Client: The target is a putative transcriptional regulator from Spirochaetia, possibly a single domain of it: MRSLKNHLDNKLKSKSFKEKFEEEKELVNISIELQSLREKKGLSQSDLAKKAHVTQQQLSKIENGINCNLSTFLKVCHALDLEISIKNRKLSA

The starting binder is this nanobody: QVQLVESGGGVVQPGRSLRLSCAASGFTFSISDMGWYRQAPGKQRELVASINAADGSTNYADSVKGRFTISRDNSKNTMYLQMNSLKPEDTAVYYCAKISDFGHIQLHYWGQGTQVTVSS

Predicted starting complex, target first:
Amino acid sequence: MRSLKNHLDNKLKSKSFKEKFEEEKELVNISIELQSLREKKGLSQSDLAKKAHVTQQQLSKIENGINCNLSTFLKVCHALDLEISIKNRKLSA
Amino acid sequence: QVQLVESGGGVVQPGRSLRLSCAASGFTFSISDMGWYRQAPGKQRELVASINAADGSTNYADSVKGRFTISRDNSKNTMYLQMNSLKPEDTAVYYCAKISDFGHIQLHYWGQGTQVTVSS
Repeated sequence: MRSLKNHLDNKLKSKSFKEKFEEEKELVNISIELQSLREKKGLSQSDLAKKAHVTQQQLSKIENGINCNLSTFLKVCHALDLEISIKNRKLSA
Repeated sequence: QVQLVESGGGVVQPGRSLRLSCAASGFTFSISDMGWYRQAPGKQRELVASINAADGSTNYADSVKGRFTISRDNSKNTMYLQMNSLKPEDTAVYYCAKISDFGHIQLHYWGQGTQVTVSS
């Protein structure tokens, strides 16, 4: 027999999976944008890392979509002449 | 090298028209969302109009709807803002922007701006 608890648990697992997938997709898309901008400016990873005052390892993590601290991300964006805006996200009805 | 160069600003009387241009280089213009922003003295920069790369859909600030028209020409890597029925409150520095939207954040690359002054 199926219970209400099992039904709710399945919905929660599916929602959690979708949220993680969307987060990872966003990180990857951001990393692709930053790498593209670096390459179009003619900068190596070493060059941009020096300009941003971060290590090359920190920059490589960002460009591969790996989590980094916010300070590192901001330094890289500023070195690429980017401004960051945070969006309010509505909950789906 | 990414560059956005605005032109077409100037001093005009109320009710007149101006056309702004934004020449883009250093990125793939045809797949990039673009926008016009403006900043009046002592105010925050605000969105005026934006145009989506994929479907050409547009969005306008309420204060300019019906008076301003954004457009793009991918063959010239150029975005335009046609500004009709200009009012003194439209006086601002107008900035071209490349917009990358990632769901939770936007990244903006800004031009240097062009001054528009509407006065009698």

How does it sit on the target?

Consultant: Every structure and outcome we discuss is computed by a model, not measured in an experiment. Numbering runs sequentially along each chain, with no antibody scheme.

The binder works mainly through its CDR3 loop. Its His104, Gln106 and His108 form backbone hydrogen bonds with target Lys87, Ser85 and Glu83, like a strand joining a sheet. Binder Phe102 lies against a target helix, while Ile105, Leu107 and Tyr109 cover a largely hydrophobic surface. Binder Lys98 and Asp101 form salt bridges with target Glu33 and Lys87, respectively.

Client: How's binding affected by H108K, in CDR3?

Consultant: Positively, by prediction. Lysine keeps the backbone bond to target Glu83 and adds a hydrogen bond to target Ser85, so a longer, flexible donor may suit this strand. Elsewhere, binder Val2 gains contact with target Leu37, while binder Arg45 loses its salt bridge to Glu83 and Gln106 its packing against Lys87. This variant becomes the parent sequence, the basis for comparison.

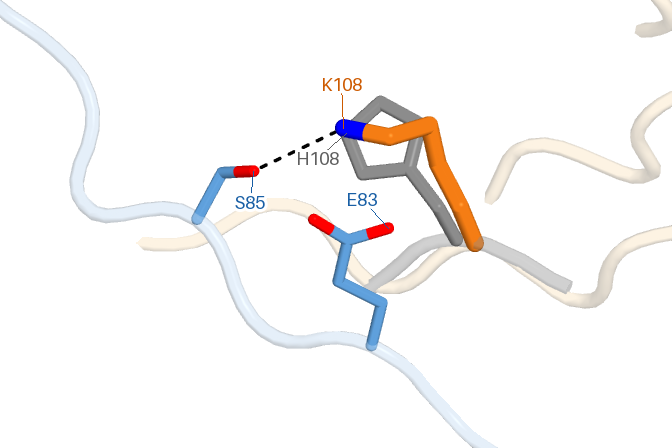
H108K beside target Glu83 and Ser85, with the old side chain gray, the new one orange and target residues blue. These views use one predicted model apiece and draw its polar contacts as dashes; the description keeps to bonds found in a majority of the models.

Client: If we swap in G26D and G103R, does the binder hold on any differently?

Consultant: Yes, it is predicted to hold on far better. In CDR3, Arg103 keeps glycine's backbone bond to target Glu26 and lays its side chain against target Glu22 and Glu26, an acidic patch that should welcome a positive charge. Binder Tyr109 also reaches target Leu37. Position 26, in CDR1, only grazes target Lys40 either way. Arginine seems the likelier contributor, but the pair doesn't isolate it. Both replacements enter the parent sequence.

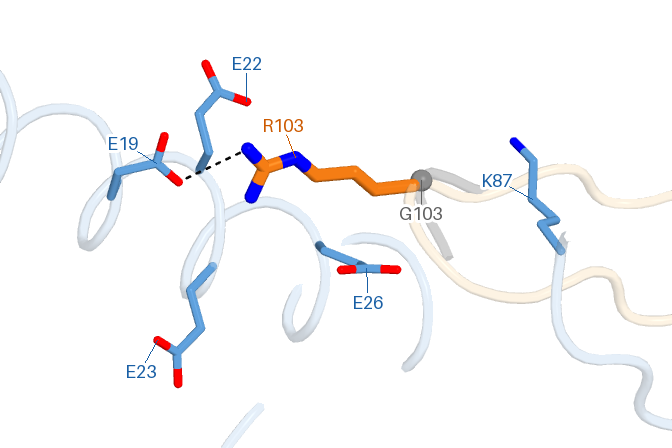
G103R with target Glu19, Glu22, Glu23 and Glu26.

Client: What's the likely effect of D26G with S100D?

Consultant: Likely a loss in binding. Binder Ser100, in CDR3, hydrogen-bonds to target Glu33. Aspartate gives up that bond and puts one negative charge beside another, a plausible cost. Position 26 stays marginal, and binder Gln1 gains a backbone bond to target Lys40. Neither replacement is kept.

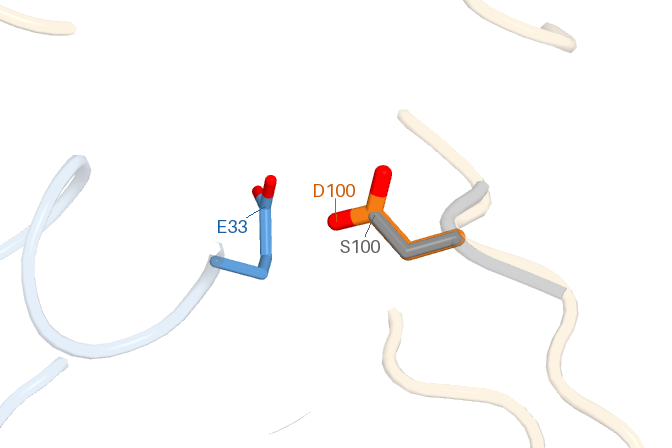
S100D next to target Glu33.

Client: Could you say whether K108R is a favourable change?

Consultant: It is predicted to be neutral. Arginine preserves the bonds to target Glu83 and Ser85 and adds a salt bridge with Glu83, yet brings no clear benefit. Either long, basic side chain seems to serve, and the parent sequence keeps lysine.

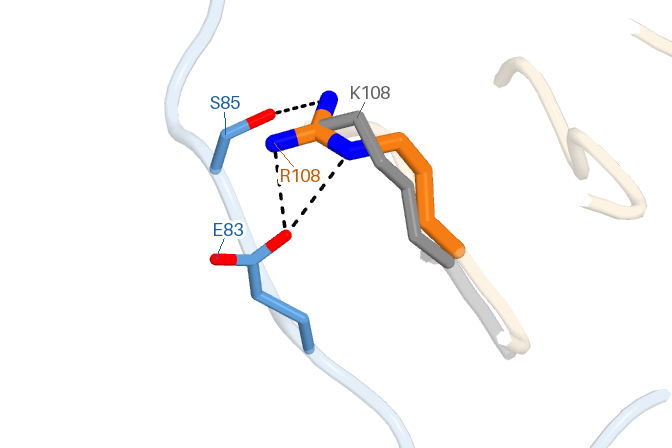
K108R alongside target Glu83 and Ser85.

Client: How's binding affected by H104Y plus Q106Y?

Consultant: It isn't, really, in the prediction. Both CDR3 positions keep their backbone pairing with the target. Tyr104 loses histidine's contacts with target Glu26, and binder Ile105 slips off target Ile30. Meanwhile, Tyr106 spreads over target Ser85, Lys87, Ser92 and Ala93, hydrogen-bonding to the Ala93 backbone. Gains and losses may cancel. The parent sequence stands.

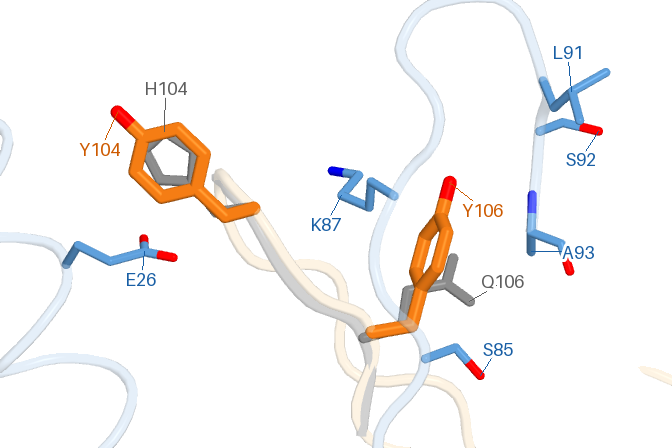
H104Y and Q106Y among target Glu26, Ser85, Lys87, Ser92 and Ala93.

Client: If we swap in I105S, does the hold change?

Consultant: Yes, the predicted hold is far weaker. In the parent sequence, Ile105 nestles against target Ile30, Phe73 and Ile84, where helices meet the strand. Serine is small and polar, so it probably leaves that hydrophobic surface poorly covered. The variant has no reliable placement, so its contacts can't be described. Isoleucine stays.

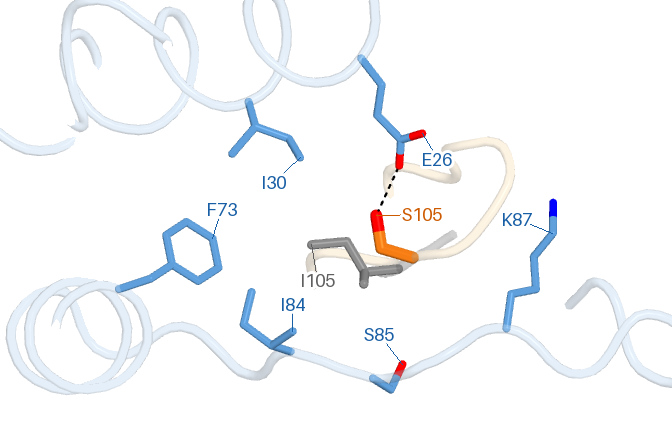
I105S with target Ile30, Phe73 and Ile84.

Client: What's the likely effect of F102W together with Q106N?

Consultant: A large predicted loss. Binder Phe102 fits against target Glu26, Asn29, Ile30 and Glu33, while binder Gln106 pairs with target Ser85 through its backbone. Tryptophan may be too bulky for that helix face, whereas asparagine could in principle keep a backbone bond. With paired replacements and an uncertain binding position, however, the cause stays open. Both are dropped.

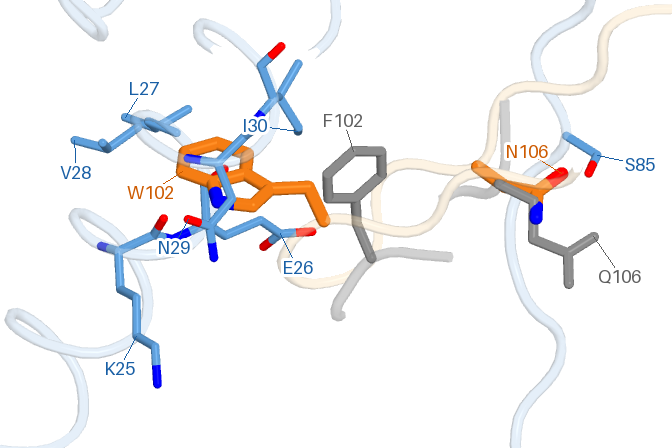
F102W and Q106N laid onto the parent sequence's pose, near target Glu26, Asn29, Ile30 and Ser85.

Client: Is K98N with L107R favourable for binding?

Consultant: No, it is computed to be strongly unfavourable. Asparagine removes the charge that binder Lys98 offers target Glu33, and arginine brings a charge to where binder Leu107 rests on target Leu82 and Ile84. Either CDR3 replacement could be costly, and no dependable arrangement emerges to tell them apart. The parent sequence is unchanged.

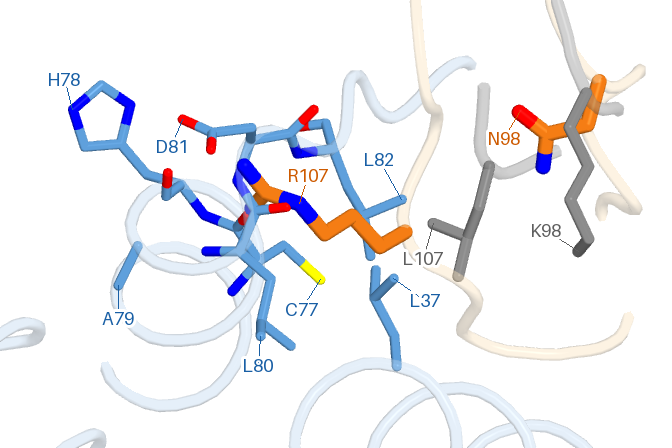
K98N and L107R overlaid on the parent sequence's pose, with target Leu37, Cys77, Leu80 and Leu82.

Client: How's binding affected by Q106H and Y109N?

Consultant: Very negatively, the prediction says. Binder Tyr109, at the end of CDR3, covers target Leu37, Lys41, Asp81 and Leu82 and hydrogen-bonds to Lys41. Asparagine probably can't span that surface. The variant's position is too uncertain to show whether His106 keeps the backbone bond to target Ser85, so it may share the cost. Neither is carried forward.

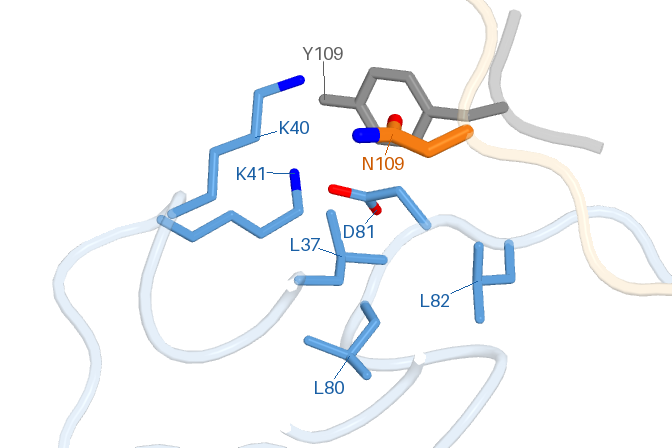
Y109N amid target Leu37, Lys41, Asp81 and Leu82.

Client: If we swap in D26G and F27L, does the binder hold on any differently?

Consultant: Yes, it is expected to hold on better. Both sit in CDR1, at the fringe of the interface. Position 26 still just brushes target Lys40, and Leu27 now does too, where phenylalanine has no consistent contact. Such faint contacts don't explain the gain. This variant becomes the parent sequence, with glycine back at 26.

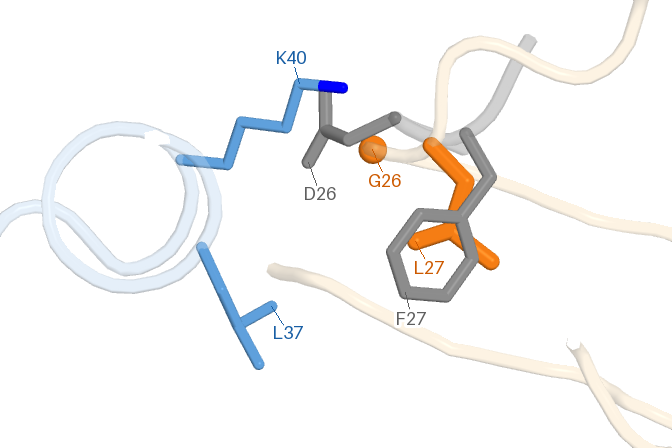
D26G and F27L near target Leu37 and Lys40.

Client: What's the likely effect of S100K?

Consultant: Likely a large loss in binding. Lysine lies against target Glu33 but forms no salt bridge, and serine's hydrogen bond disappears. Binder Tyr109 also loses its contacts with target Lys41 and Asp81. Taken with the aspartate variant, this suggests that a small, neutral hydrogen-bonding group fits better than either charge. Serine stays.

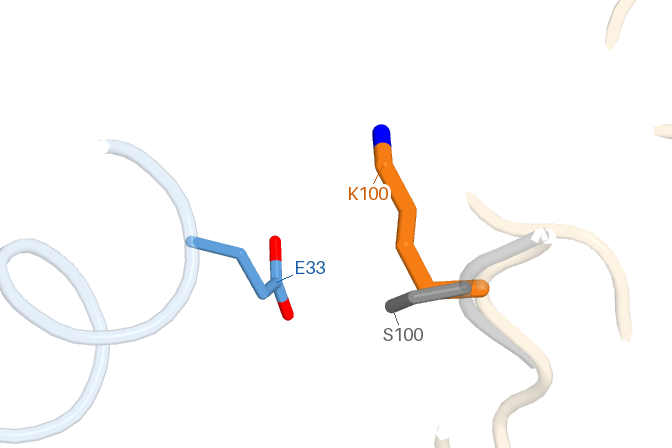
S100K next to target Glu33.

Client: Could you say whether H104D with L107Q is favourable?

Consultant: No, it is strongly unfavourable by prediction. Binder His104 packs against and hydrogen-bonds to target Glu26, which aspartate could repel. Glutamine at 107 would offer a polar amide to hydrophobic target Leu82 and Ile84. Both explanations are inferences, since the variant can't be placed with confidence. It is set aside.

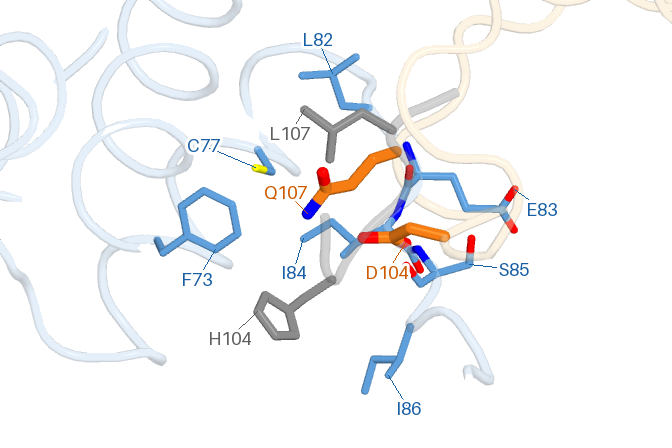
H104D and L107Q laid onto the parent sequence's pose, with target Phe73, Cys77, Leu82 and Ile84.

Client: How's binding affected by F102Q?

Consultant: Negatively, as modelled. Glutamine still meets target Glu26 and Ile30 and keeps the backbone bond to target Lys87, but lacks the ring's contacts with Asn29 and Glu33. Binder Leu107 also comes away from target Leu82. A flat ring seems to cover this helix better than a flexible polar chain, so phenylalanine remains.

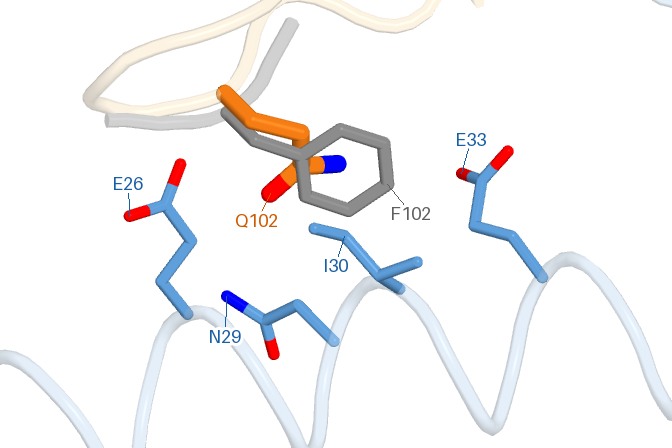
F102Q against target Glu26, Asn29, Ile30 and Glu33.

Client: If we swap in T28S and Y109Q, is the hold any different?

Consultant: Yes, it is predicted to weaken. Gln109 only skims target Leu37 and Leu82, without tyrosine's broad packing or its bond to target Lys41. In CDR1, Ser28 loses a faint touch on target Lys40, and elsewhere binder Gln106 gains contact with target Lys87. The missing ring is the likelier cause, though it isn't isolated here. The parent sequence stands.

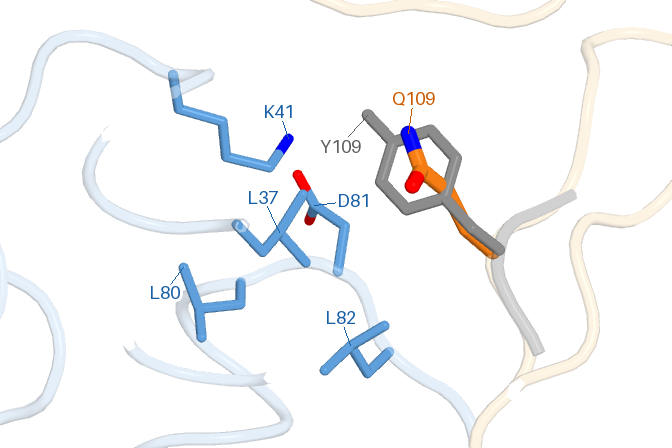
Y109Q with target Leu37, Lys41, Asp81 and Leu82.

Client: What's the likely effect of Y109R alone?

Consultant: A large loss in predicted binding. Arginine finds a hydrogen bond to the backbone of target Leu80, but gives up tyrosine's packing and sets a positive charge close to target Lys41. Binder Leu107 loses contact with target Leu82 as well. As with the amide replacements, losing the aromatic surface probably hurts, here compounded by repulsion. Tyrosine stays.

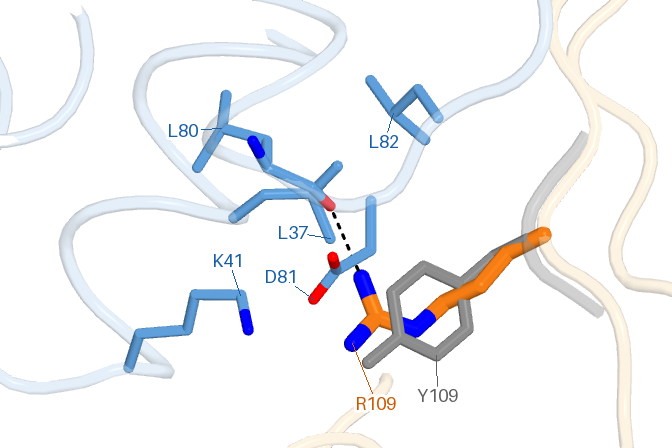
Y109R with target Leu37, Lys41, Leu80 and Leu82.

Client: Is R103K a favourable change?

Consultant: It is computed as neither favourable nor harmful. Lysine keeps the backbone bond to target Glu26 but not arginine's packing on Glu22 and Glu26. That packing therefore seems dispensable, and a positive charge near the acidic patch may be enough. The parent sequence retains arginine.

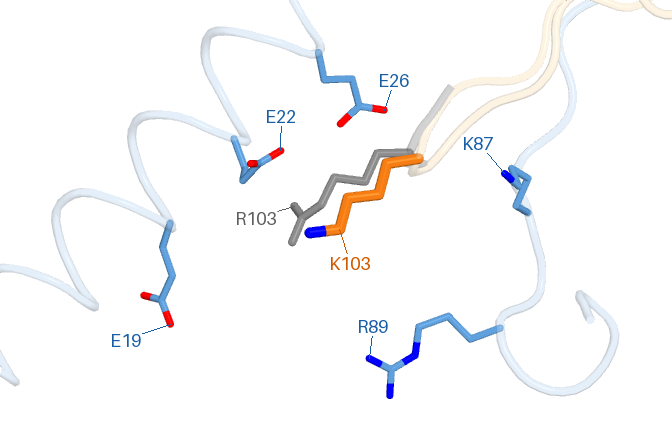
R103K near target Glu19, Glu22 and Glu26.

Client: How's binding affected by F102Y?

Consultant: Hardly at all, by prediction. The ring still lies on target Glu26, Asn29 and Ile30, and tyrosine adds hydrogen bonds to Glu33 and the Asn29 backbone. However, neither it nor binder Ser100 now packs against Glu33. The trade appears even, and phenylalanine is kept.

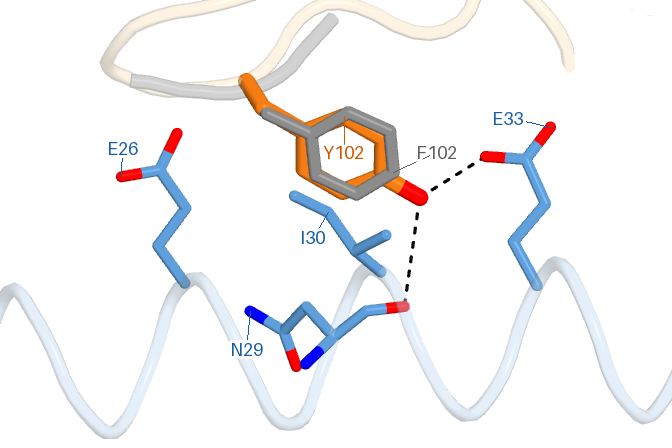
F102Y against target Glu26, Asn29, Ile30 and Glu33.

Client: Which variant ranks highest overall?

Consultant: The one that differs from the start by F27L, G103R and H108K. It is predicted to bind far better than the starting design, and its interface is modelled with confidence. Its sequence is: QVQLVESGGGVVQPGRSLRLSCAASGLTFSISDMGWYRQAPGKQRELVASINAADGSTNYADSVKGRFTISRDNSKNTMYLQMNSLKPEDTAVYYCAKISDFRHIQLKYWGQGTQVTVSS

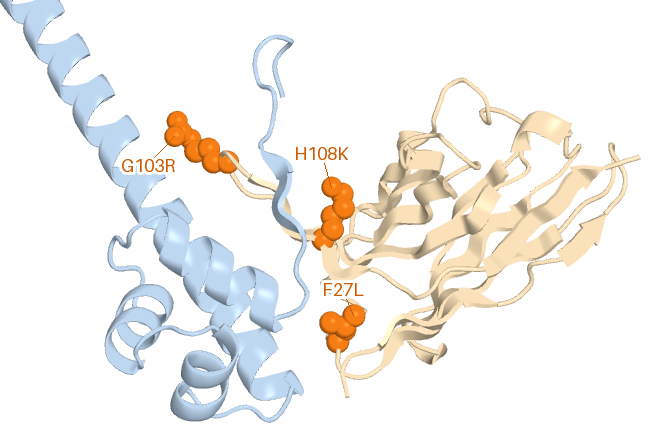
The whole final complex, with the target pale blue, the binder pale orange and side chains that differ from the start as orange spheres.

Client: So what does this target want from a binder?

Consultant: The predictions favour a CDR3 whose backbone at 104, 106 and 108 pairs along target residues 83 to 87, with hydrophobic side chains in between and on either side. That means phenylalanine or tyrosine at binder position 102, isoleucine at 105, tyrosine at 109 and probably leucine at 107.

Around that core, they favour small, neutral serine at 100 facing target Glu33, and lysine or arginine at 103 and 108, near target glutamates. Binder Lys98 and His104 look worth keeping, as does Leu27 alongside Gly26, though that evidence comes from paired replacements.

They argue against trading the hydrophobic side chains for small polar, amide or charged ones, against like charges beside target Glu33 or Lys41, against lysine at 100, and possibly against tryptophan at 102. An added hydrogen bond or salt bridge doesn't reliably improve predicted binding, so preserve the hydrophobic fit first.